How do you get a protein to hold a surface that mixes charges of both signs with aromatic rings? That is the problem posed by this site on a putative WD-40 repeat protein from Streptomyces, where the sequence used may be just one domain. The site is mostly helical, with some loop at its margins, and any polar group a binder covers there needs compensation for the water it loses. All structures and binding effects below are computed, and none is measured.

The target is: MGRQERPLDPGAGPEQRFAFALRKLRSEAGGPTYRAMAQRTPYTVSTLSRAAAGEQLPSLEVTLAYVAACGGDREEWERHWRQTSEEIALRAVEDDDAEPPYQGLARFEPGDHERFFGRDRE

The starting binder, a nanobody, is: QVQLVESGGSLVQPGGSLRLSCAASGRTEGIAAMGWFRQAPGKEREFVAAINLIDGSTNYADSAKGRFTLSRDNTKNTVYLQMNSLKPDDTAVYYCAASYLLFPTRRESWYDYWGQGTQVTVSS

In silico complex, binder last:
């Protein structure tokens, strides 16, 4: 499926607001493609595009890689990430009685792991 | 759409005080920071102060530290800039701005909405 970015609503919650800010940073950097950004990070195109999709808060490490690829300030974005993370955590406490209707959802995730030759003298 | 309306700009003598206010209205969900910028005649617009509307933390330009205090009301729809010990250098149009970004950034390009400004003049 194509990676065209869906519109975001920064009023809909902290995940979308954070993604909105990441997309704004990318736009101010001249709109580099995710392929171009990935060449400057240890992360894939898919990981970077998902960081700005608004579906979940990316990890701090992925966030800072995205930010560095776009010339953003590390300390400002780490602070932004931490405040967003706290906001989500507070919401989760208020919503802890949410029903888990998809308890078997983890069973359908791919469990495939790439095998690497970590040793070169055997 | 968010509308920002500043008020409180006036003529004051050096050493005087003013309190600016900025009221936000319209679709304000997601607005996470508000701030003040100013533009003196012949100069570029510059950052003055900003506040995180979620936790109340602030960021001040060096020229404002110790003299200006930015605060918010309980509804989080209005912010105030208390300006003390005013100097002729503080003469400018002061603009309120609002952002979806949580930290109070000094980069004006990060602000999504702007007011039309209020004039502050410090003159003997």
């Amino acid at each position: 499926m194509g990676r065209q970015e869906r519109p975001l609503d920064p009023g809909a919650g902290p995940e979308q607001r954070f993604a909105f800010a990441l997309r704004k940073l990318r736009s101010e950097a001249g709109g580099p493609t995710y392929r171009a950004m990935a060449q400057r990070t240890p992360y894939t195109v898919s990981t970077l595009s998902r960081a700005a999709a608004g579906e979940q808060l990316p990890s701090l490490e992925v966030t800072l890689a995205y930010v560095a690829a776009c010339g953003g300030d590390r300390e400002e974005w780490e602070r932004h990430w931490r405040q967003t993370s706290e906001e989500i955590a507070l919401r989760a406490v208020e919503d802890d009685d949410a029903e888990p209707p998809y308890q078997g959802l983890a069973r359908f995730e791919p469990g495939d792991h790439e095998r690497f030759f970590g040793r070169d003298r055997e | 759409q968010v509308q920002l309306v500043e008020s409180g700009g006036s003529l004051v003598q050096p050493g005087g005080s003013l309190r600016l206010s900025c009221a936000a209205s319209g679709r304000t969900e997601g607005i996470a920071a508000m701030g003040w910028f100013r533009q003196a005649p012949g100069k570029e617009r510059e950052f003055v102060a900003a506040i995180n509307l979620i936790d109340g933390s602030t960021n001040y330009a060096d020229s404002a530290k110790g003299r200006f205090t930015l605060s918010r009301d309980n509804t989080k729809n209005t912010v105030y800039l208390q300006m003390n010990s005013l100097k002729p250098d503080d003469t400018a149009v002061y603009y309120c701005a609002a952002s979806y970004l949580l930290f109070p950034t000094r980069r004006e390009s990060w602000y999504d909405y702007w007011g039309q400004g209020t004039q502050v003049t410090v003159s003997s």

Numbering runs sequentially along each chain, without an antibody scheme. The nanobody's CDR3 lies against the helices, CDR1 meets the target loop from Asp9 to Gly11, and CDR2 reaches target Gln83. Each mutant is made from the best design so far, the incumbent, and compared with it. Mutations are always in the binder.

Y111Q replaces a CDR3 tyrosine that only grazes target Lys24. Predicted binding is much weaker, and the mutant has no reliable docked pose. So slight a contact hardly explains the loss, but the ring may support the shape of CDR3 itself.

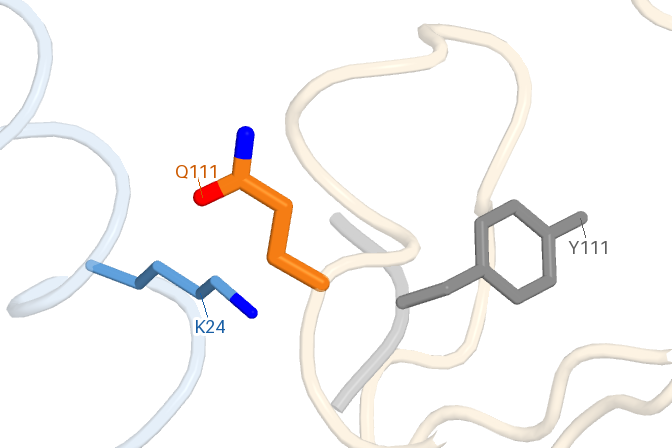
Y111Q near target Lys24, with the mutant laid onto the earlier pose; in close-ups the old side chain is gray, the new one orange and target residues blue. Throughout, dashed lines are the polar contacts of just the one model drawn; the text counts only contacts that most of the models share.

G30L puts leucine at a CDR1 glycine that lightly touches target Pro10, Gly11 and Arg17. The calculation strongly disfavors it and cannot place the binder with confidence. There may be little room for a side chain here.

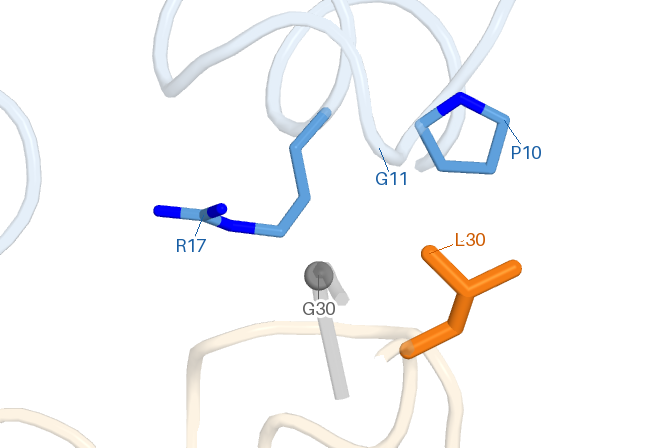
G30L beside target Pro10, Gly11 and Arg17.

G30V tries the smaller valine next to the same target residues. Predicted binding is weaker, though less so than with leucine, and the pose is again uncertain. Crowding could be responsible, or the loop may need backbone angles that glycine adopts most easily.

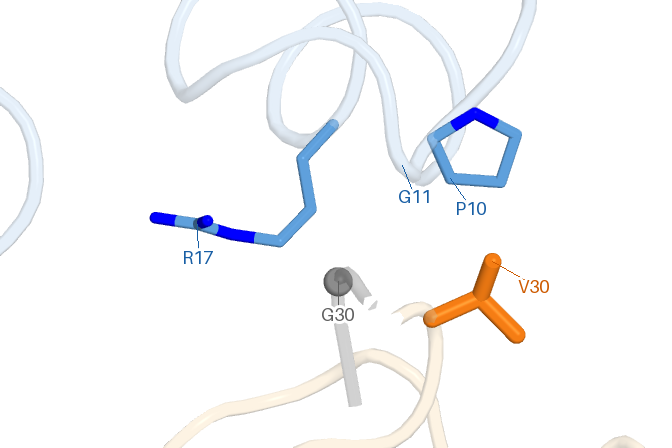
G30V with target Pro10, Gly11 and Arg17.

Y100K+F103M removes two CDR3 rings: Tyr100 rests against target Pro10, Arg17 and Phe20, and Phe103 against target Glu76 and His80. The modelled interface deteriorates badly, leaving no dependable pose. Flexible chains may be poor substitutes for flat rings, and lysine could be repelled by target Arg17, but the two effects cannot be separated.

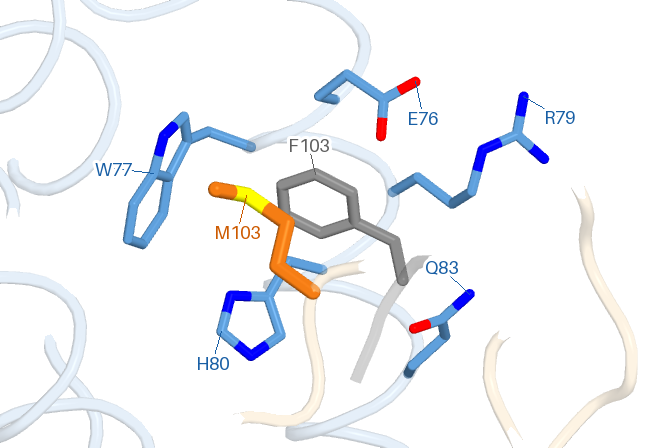
F103M among target Glu76, Trp77, Arg79, His80 and Gln83.

R27S shortens the CDR1 arginine that forms a salt bridge with target Asp9. This mutant is disfavored by the calculation. Serine makes no lasting contact, and the backbone hydrogen bond from binder Leu102 to target His80 also disappears. The charge pair probably helps seat the binder as a whole.

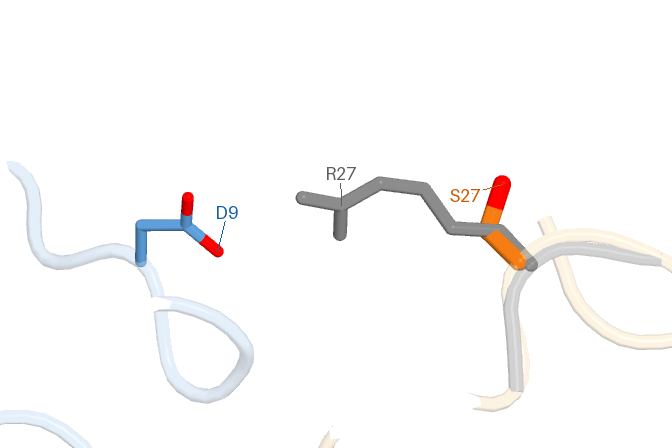
R27S opposite target Asp9.

G30R+Y100W enlarges both the glycine and the tyrosine that adjoin target Pro10 and Arg17. Predicted binding is far weaker, with no trustworthy placement. That fits the earlier results at binder position 30, so it says little about tryptophan alone.

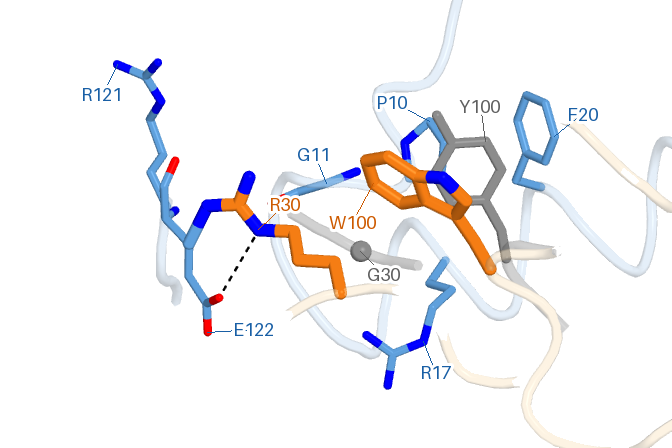
Y100W and G30R with target Pro10, Gly11, Arg17, Phe20, Arg121 and Glu122.

F103N exchanges the ring lying on target Glu76 and His80 for a small amide. The modelled interface deteriorates, and no convincing pose emerges. Asparagine presumably cannot replace the broad nonpolar face of phenylalanine.

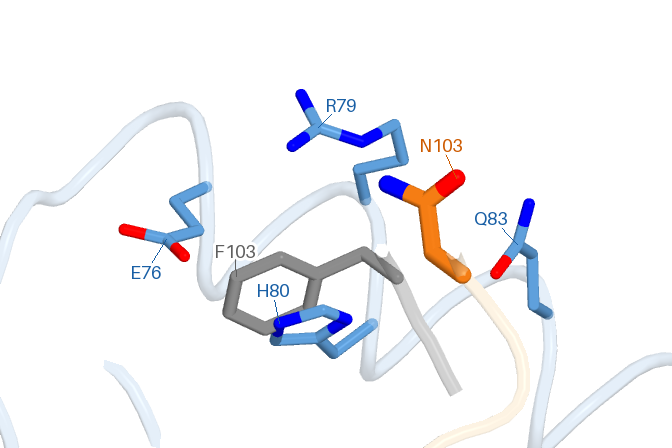
F103N near target Glu76, Arg79, His80 and Gln83.

F103Y keeps that ring and adds a hydroxyl. The calculation disfavors it, again without settling on a pose. Aromaticity is apparently not enough, and the hydroxyl may be awkward to fit or costly to strip of water.

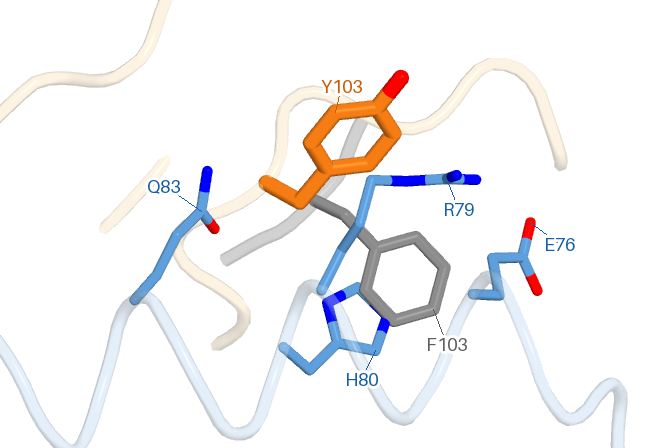
F103Y near target Glu76, Arg79, His80 and Gln83.

D55G+L102Y alters CDR2 Asp55, which hydrogen-bonds to target Gln83, and CDR3 Leu102, which nestles against target His80, Gln83 and Thr84. Predicted binding is weaker and the docking unreliable. Either the missing carboxylate or the bulkier ring could be the cause.

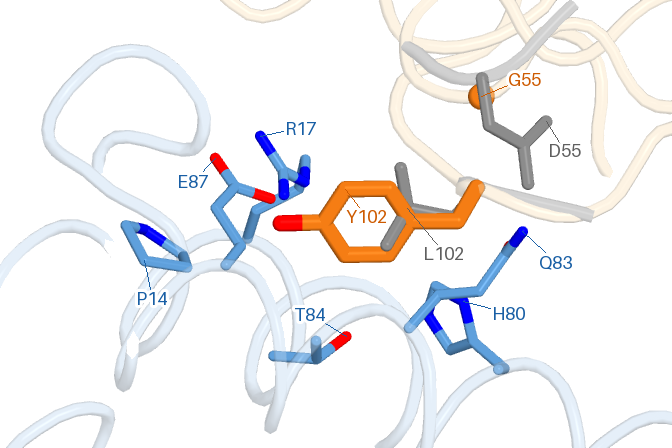
L102Y and D55G laid onto the earlier pose, with target Pro14, Arg17, His80, Gln83, Thr84 and Glu87.

I54R+L102Y pairs the same leucine replacement with a change at CDR2 Ile54, which has no persistent target contact. The pair is disfavored by the calculation and yields no credible pose. Tyrosine is the common suspect in these two mutants, although neither isolates it.

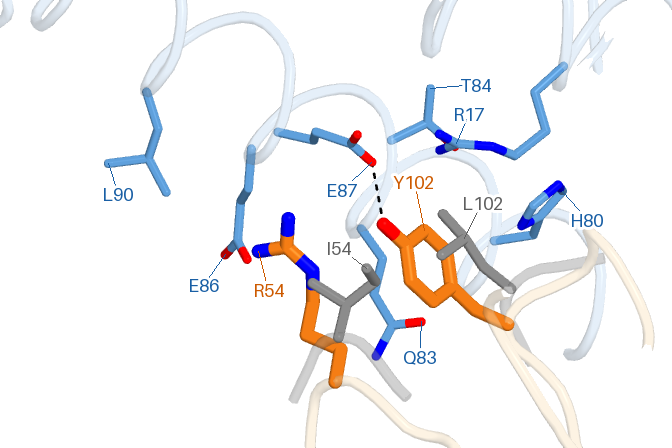
L102Y and I54R with target Arg17, His80, Gln83, Thr84, Glu86, Glu87 and Leu90.

E29A+L101F trims CDR1 Glu29, which leans on target Gly11, and enlarges CDR3 Leu101, which leans on target His80. Predicted binding is stronger, and this becomes the incumbent. The pose shifts: Ala29 just brushes target Gly11, Phe101 contacts both target Trp77 and His80, and binder Phe103 trades target His80 for Arg79. A ring plausibly suits these aromatic neighbors, while removing an acid near target Asp9 might ease repulsion. Neither mutation can take sole credit.

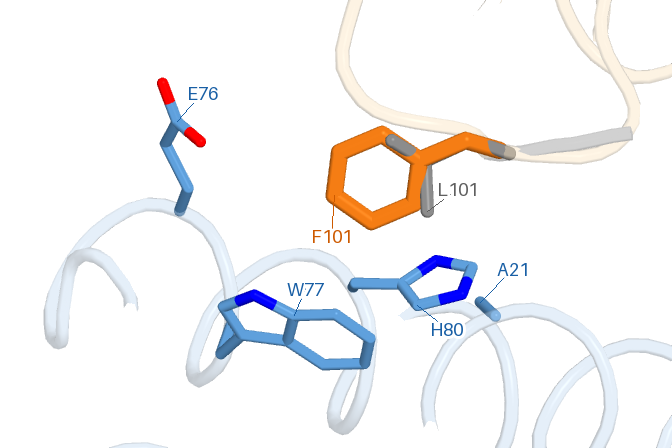
L101F with target Ala21, Glu76, Trp77 and His80.

I54S puts a small polar residue in place of the CDR2 isoleucine, which still has no regular contact with the target. The calculation favors it, so it joins E29A and L101F in the incumbent. Serine makes no regular contact either. The pose moves again, and binder Phe103 leaves target Arg79 while binder Arg107 loses its salt bridge to target Glu28. These contacts do not explain the gain, though serine may suit an exposed position better.

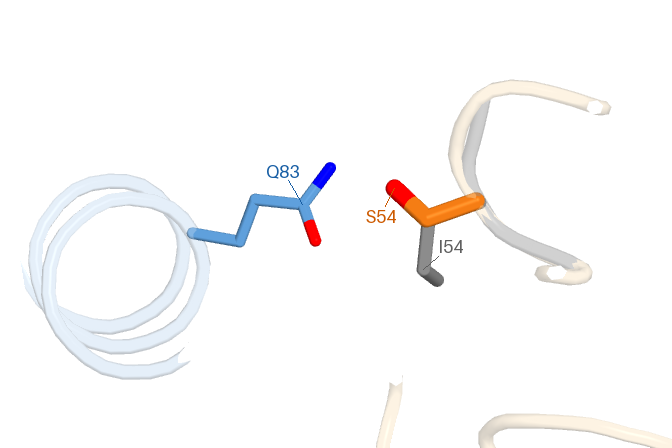
I54S near target Gln83, with the old binder laid onto the new pose.

G30Q introduces a polar side chain at the glycine, which now skims target Pro10 and Arg17. Predicted binding weakens sharply, and the pose is unresolved. Since polar and nonpolar replacements both fare poorly, space or backbone geometry is the likelier constraint.

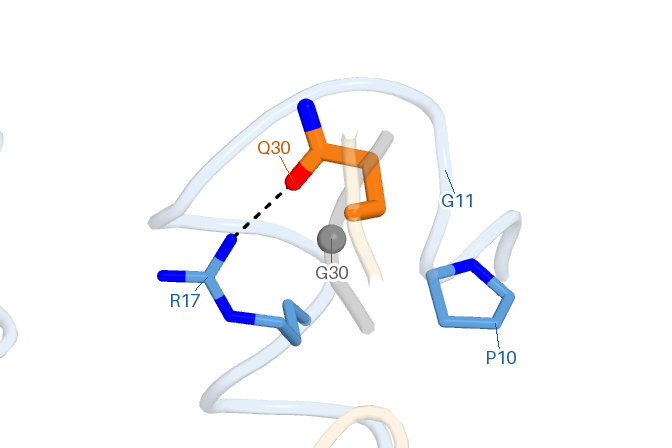
G30Q beside target Pro10, Gly11 and Arg17.

G30T+F103H changes that glycine together with the phenylalanine, now resting on target Glu76. The modelled interface deteriorates severely, with no secure placement. Both positions have resisted single substitutions, so either could account for this.

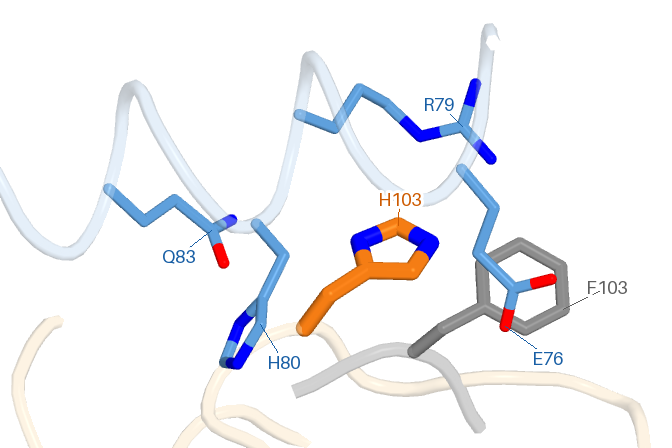
F103H with target Glu76, Arg79, His80 and Gln83.

A29G removes the methyl group from an alanine in faint contact with target Pro10 and Gly11. It is heavily disfavored by the calculation. Glycine keeps the same faint contacts, so they offer no explanation. Consecutive glycines may leave CDR1 too flexible.

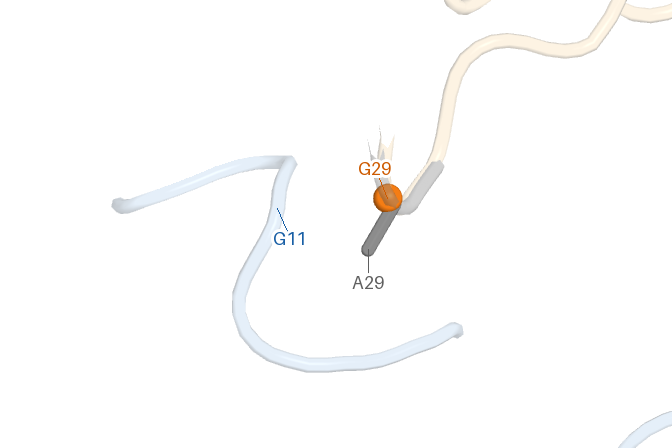
A29G next to target Gly11.

L102N substitutes a similarly sized amide for the leucine set against target His80 and Gln83. Predicted binding is much weaker. In a shifted pose, asparagine hydrogen-bonds to both of those residues and still lies against His80. The bonds probably fail to repay the lost water and nonpolar packing, a reminder that new hydrogen bonds need not mean a gain.

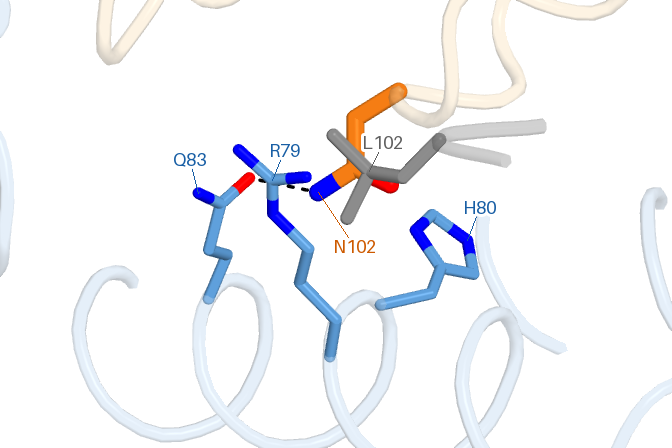
L102N with target Arg79, His80 and Gln83.

F103L+S109N changes the ring on target Glu76 and the CDR3 serine that hydrogen-bonds to target Glu28. The modelled interface deteriorates. Leucine still meets target Glu76, but asparagine only grazes target Lys24 and Glu28, without the hydrogen bond. That loss, the smaller face of leucine, or both may be responsible.

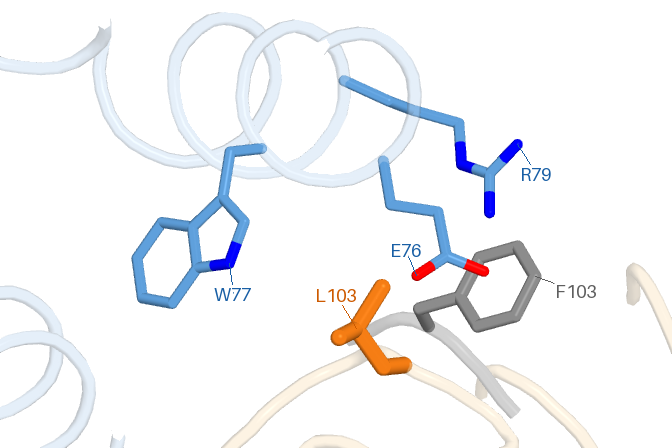
F103L with target Glu76, Trp77 and Arg79.

W110Q replaces a large CDR3 ring that covers target Ala21, Lys24, Leu25, Glu28 and Trp77 and hydrogen-bonds to Glu28. Predicted binding is stronger, making this the new incumbent. Glutamine touches target Ala21, Lys24 and Trp77 only lightly, and binder Ser109 loses its bond to target Glu28. Elsewhere, binder Phe103 regains target Arg79, Thr105 hydrogen-bonds to target Glu76, and Arg107 forms a salt bridge with target Asp73. Removing the bulk may let CDR3 settle against this acidic patch.

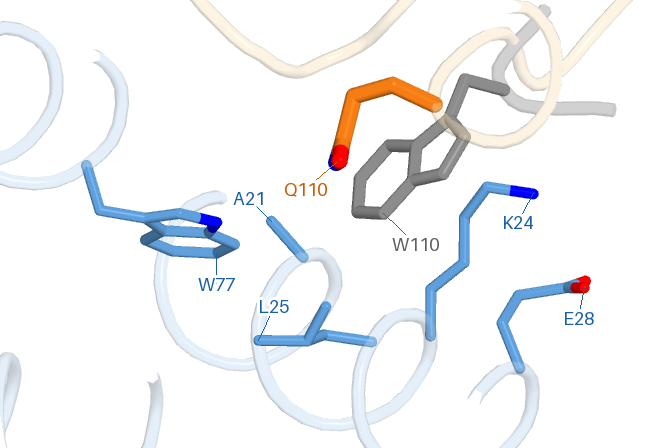
W110Q with target Ala21, Lys24, Leu25, Glu28 and Trp77.

The best design overall carries E29A+I54S+L101F+W110Q. The calculation favors it by a wide margin over the start and models its interface with confidence.

Its sequence is: QVQLVESGGSLVQPGGSLRLSCAASGRTAGIAAMGWFRQAPGKEREFVAAINLSDGSTNYADSAKGRFTLSRDNTKNTVYLQMNSLKPDDTAVYYCAASYFLFPTRRESQYDYWGQGTQVTVSS

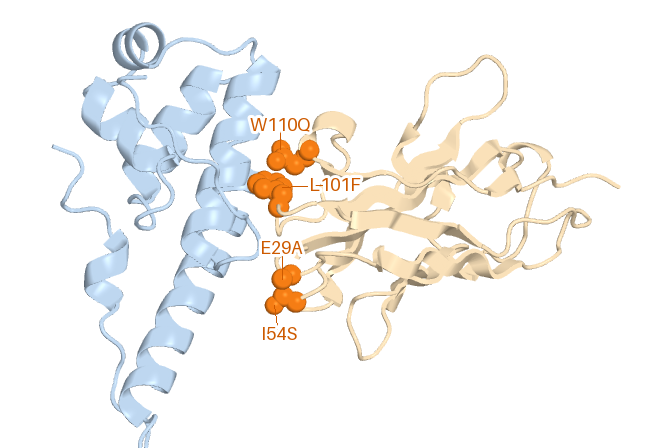
The whole final complex, with the target pale blue, the binder pale orange and side chains that differ from the start as orange spheres.

For this target, the predictions favor a nonpolar and aromatic stretch of CDR3 at the center. Binder Tyr100 covers target Pro10, Arg17 and Phe20, while Phe101 covers target Glu76, Trp77 and His80. Binder Leu102 fits against target His80 and Gln83, with a backbone hydrogen bond to His80, and Phe103 lies on target Glu76 and Arg79. The evidence for keeping leucine at 102 and phenylalanine at 103 includes single mutants, whereas positions 100 and 101 are tested only in pairs.

Around that center, the model favors matched polar partners. Binder Arg27 pairs with target Asp9, Arg107 with target Asp73 and Glu76, and Asp112 with target Lys24. Hydrogen bonds link binder Asn52 to target Gln83, Thr105 to target Glu76, and the Ser109 backbone to target Lys24.

The calculation also prefers serine to isoleucine at binder position 54 and glutamine to tryptophan at 110, so the most extensive contact is not always the best. It argues against a side chain at 30, glycine at 29, an amide at 102 or 103, and losing Arg27 or Tyr111. Even residues that scarcely reach the target can matter greatly to predicted binding, perhaps by shaping the loops that do.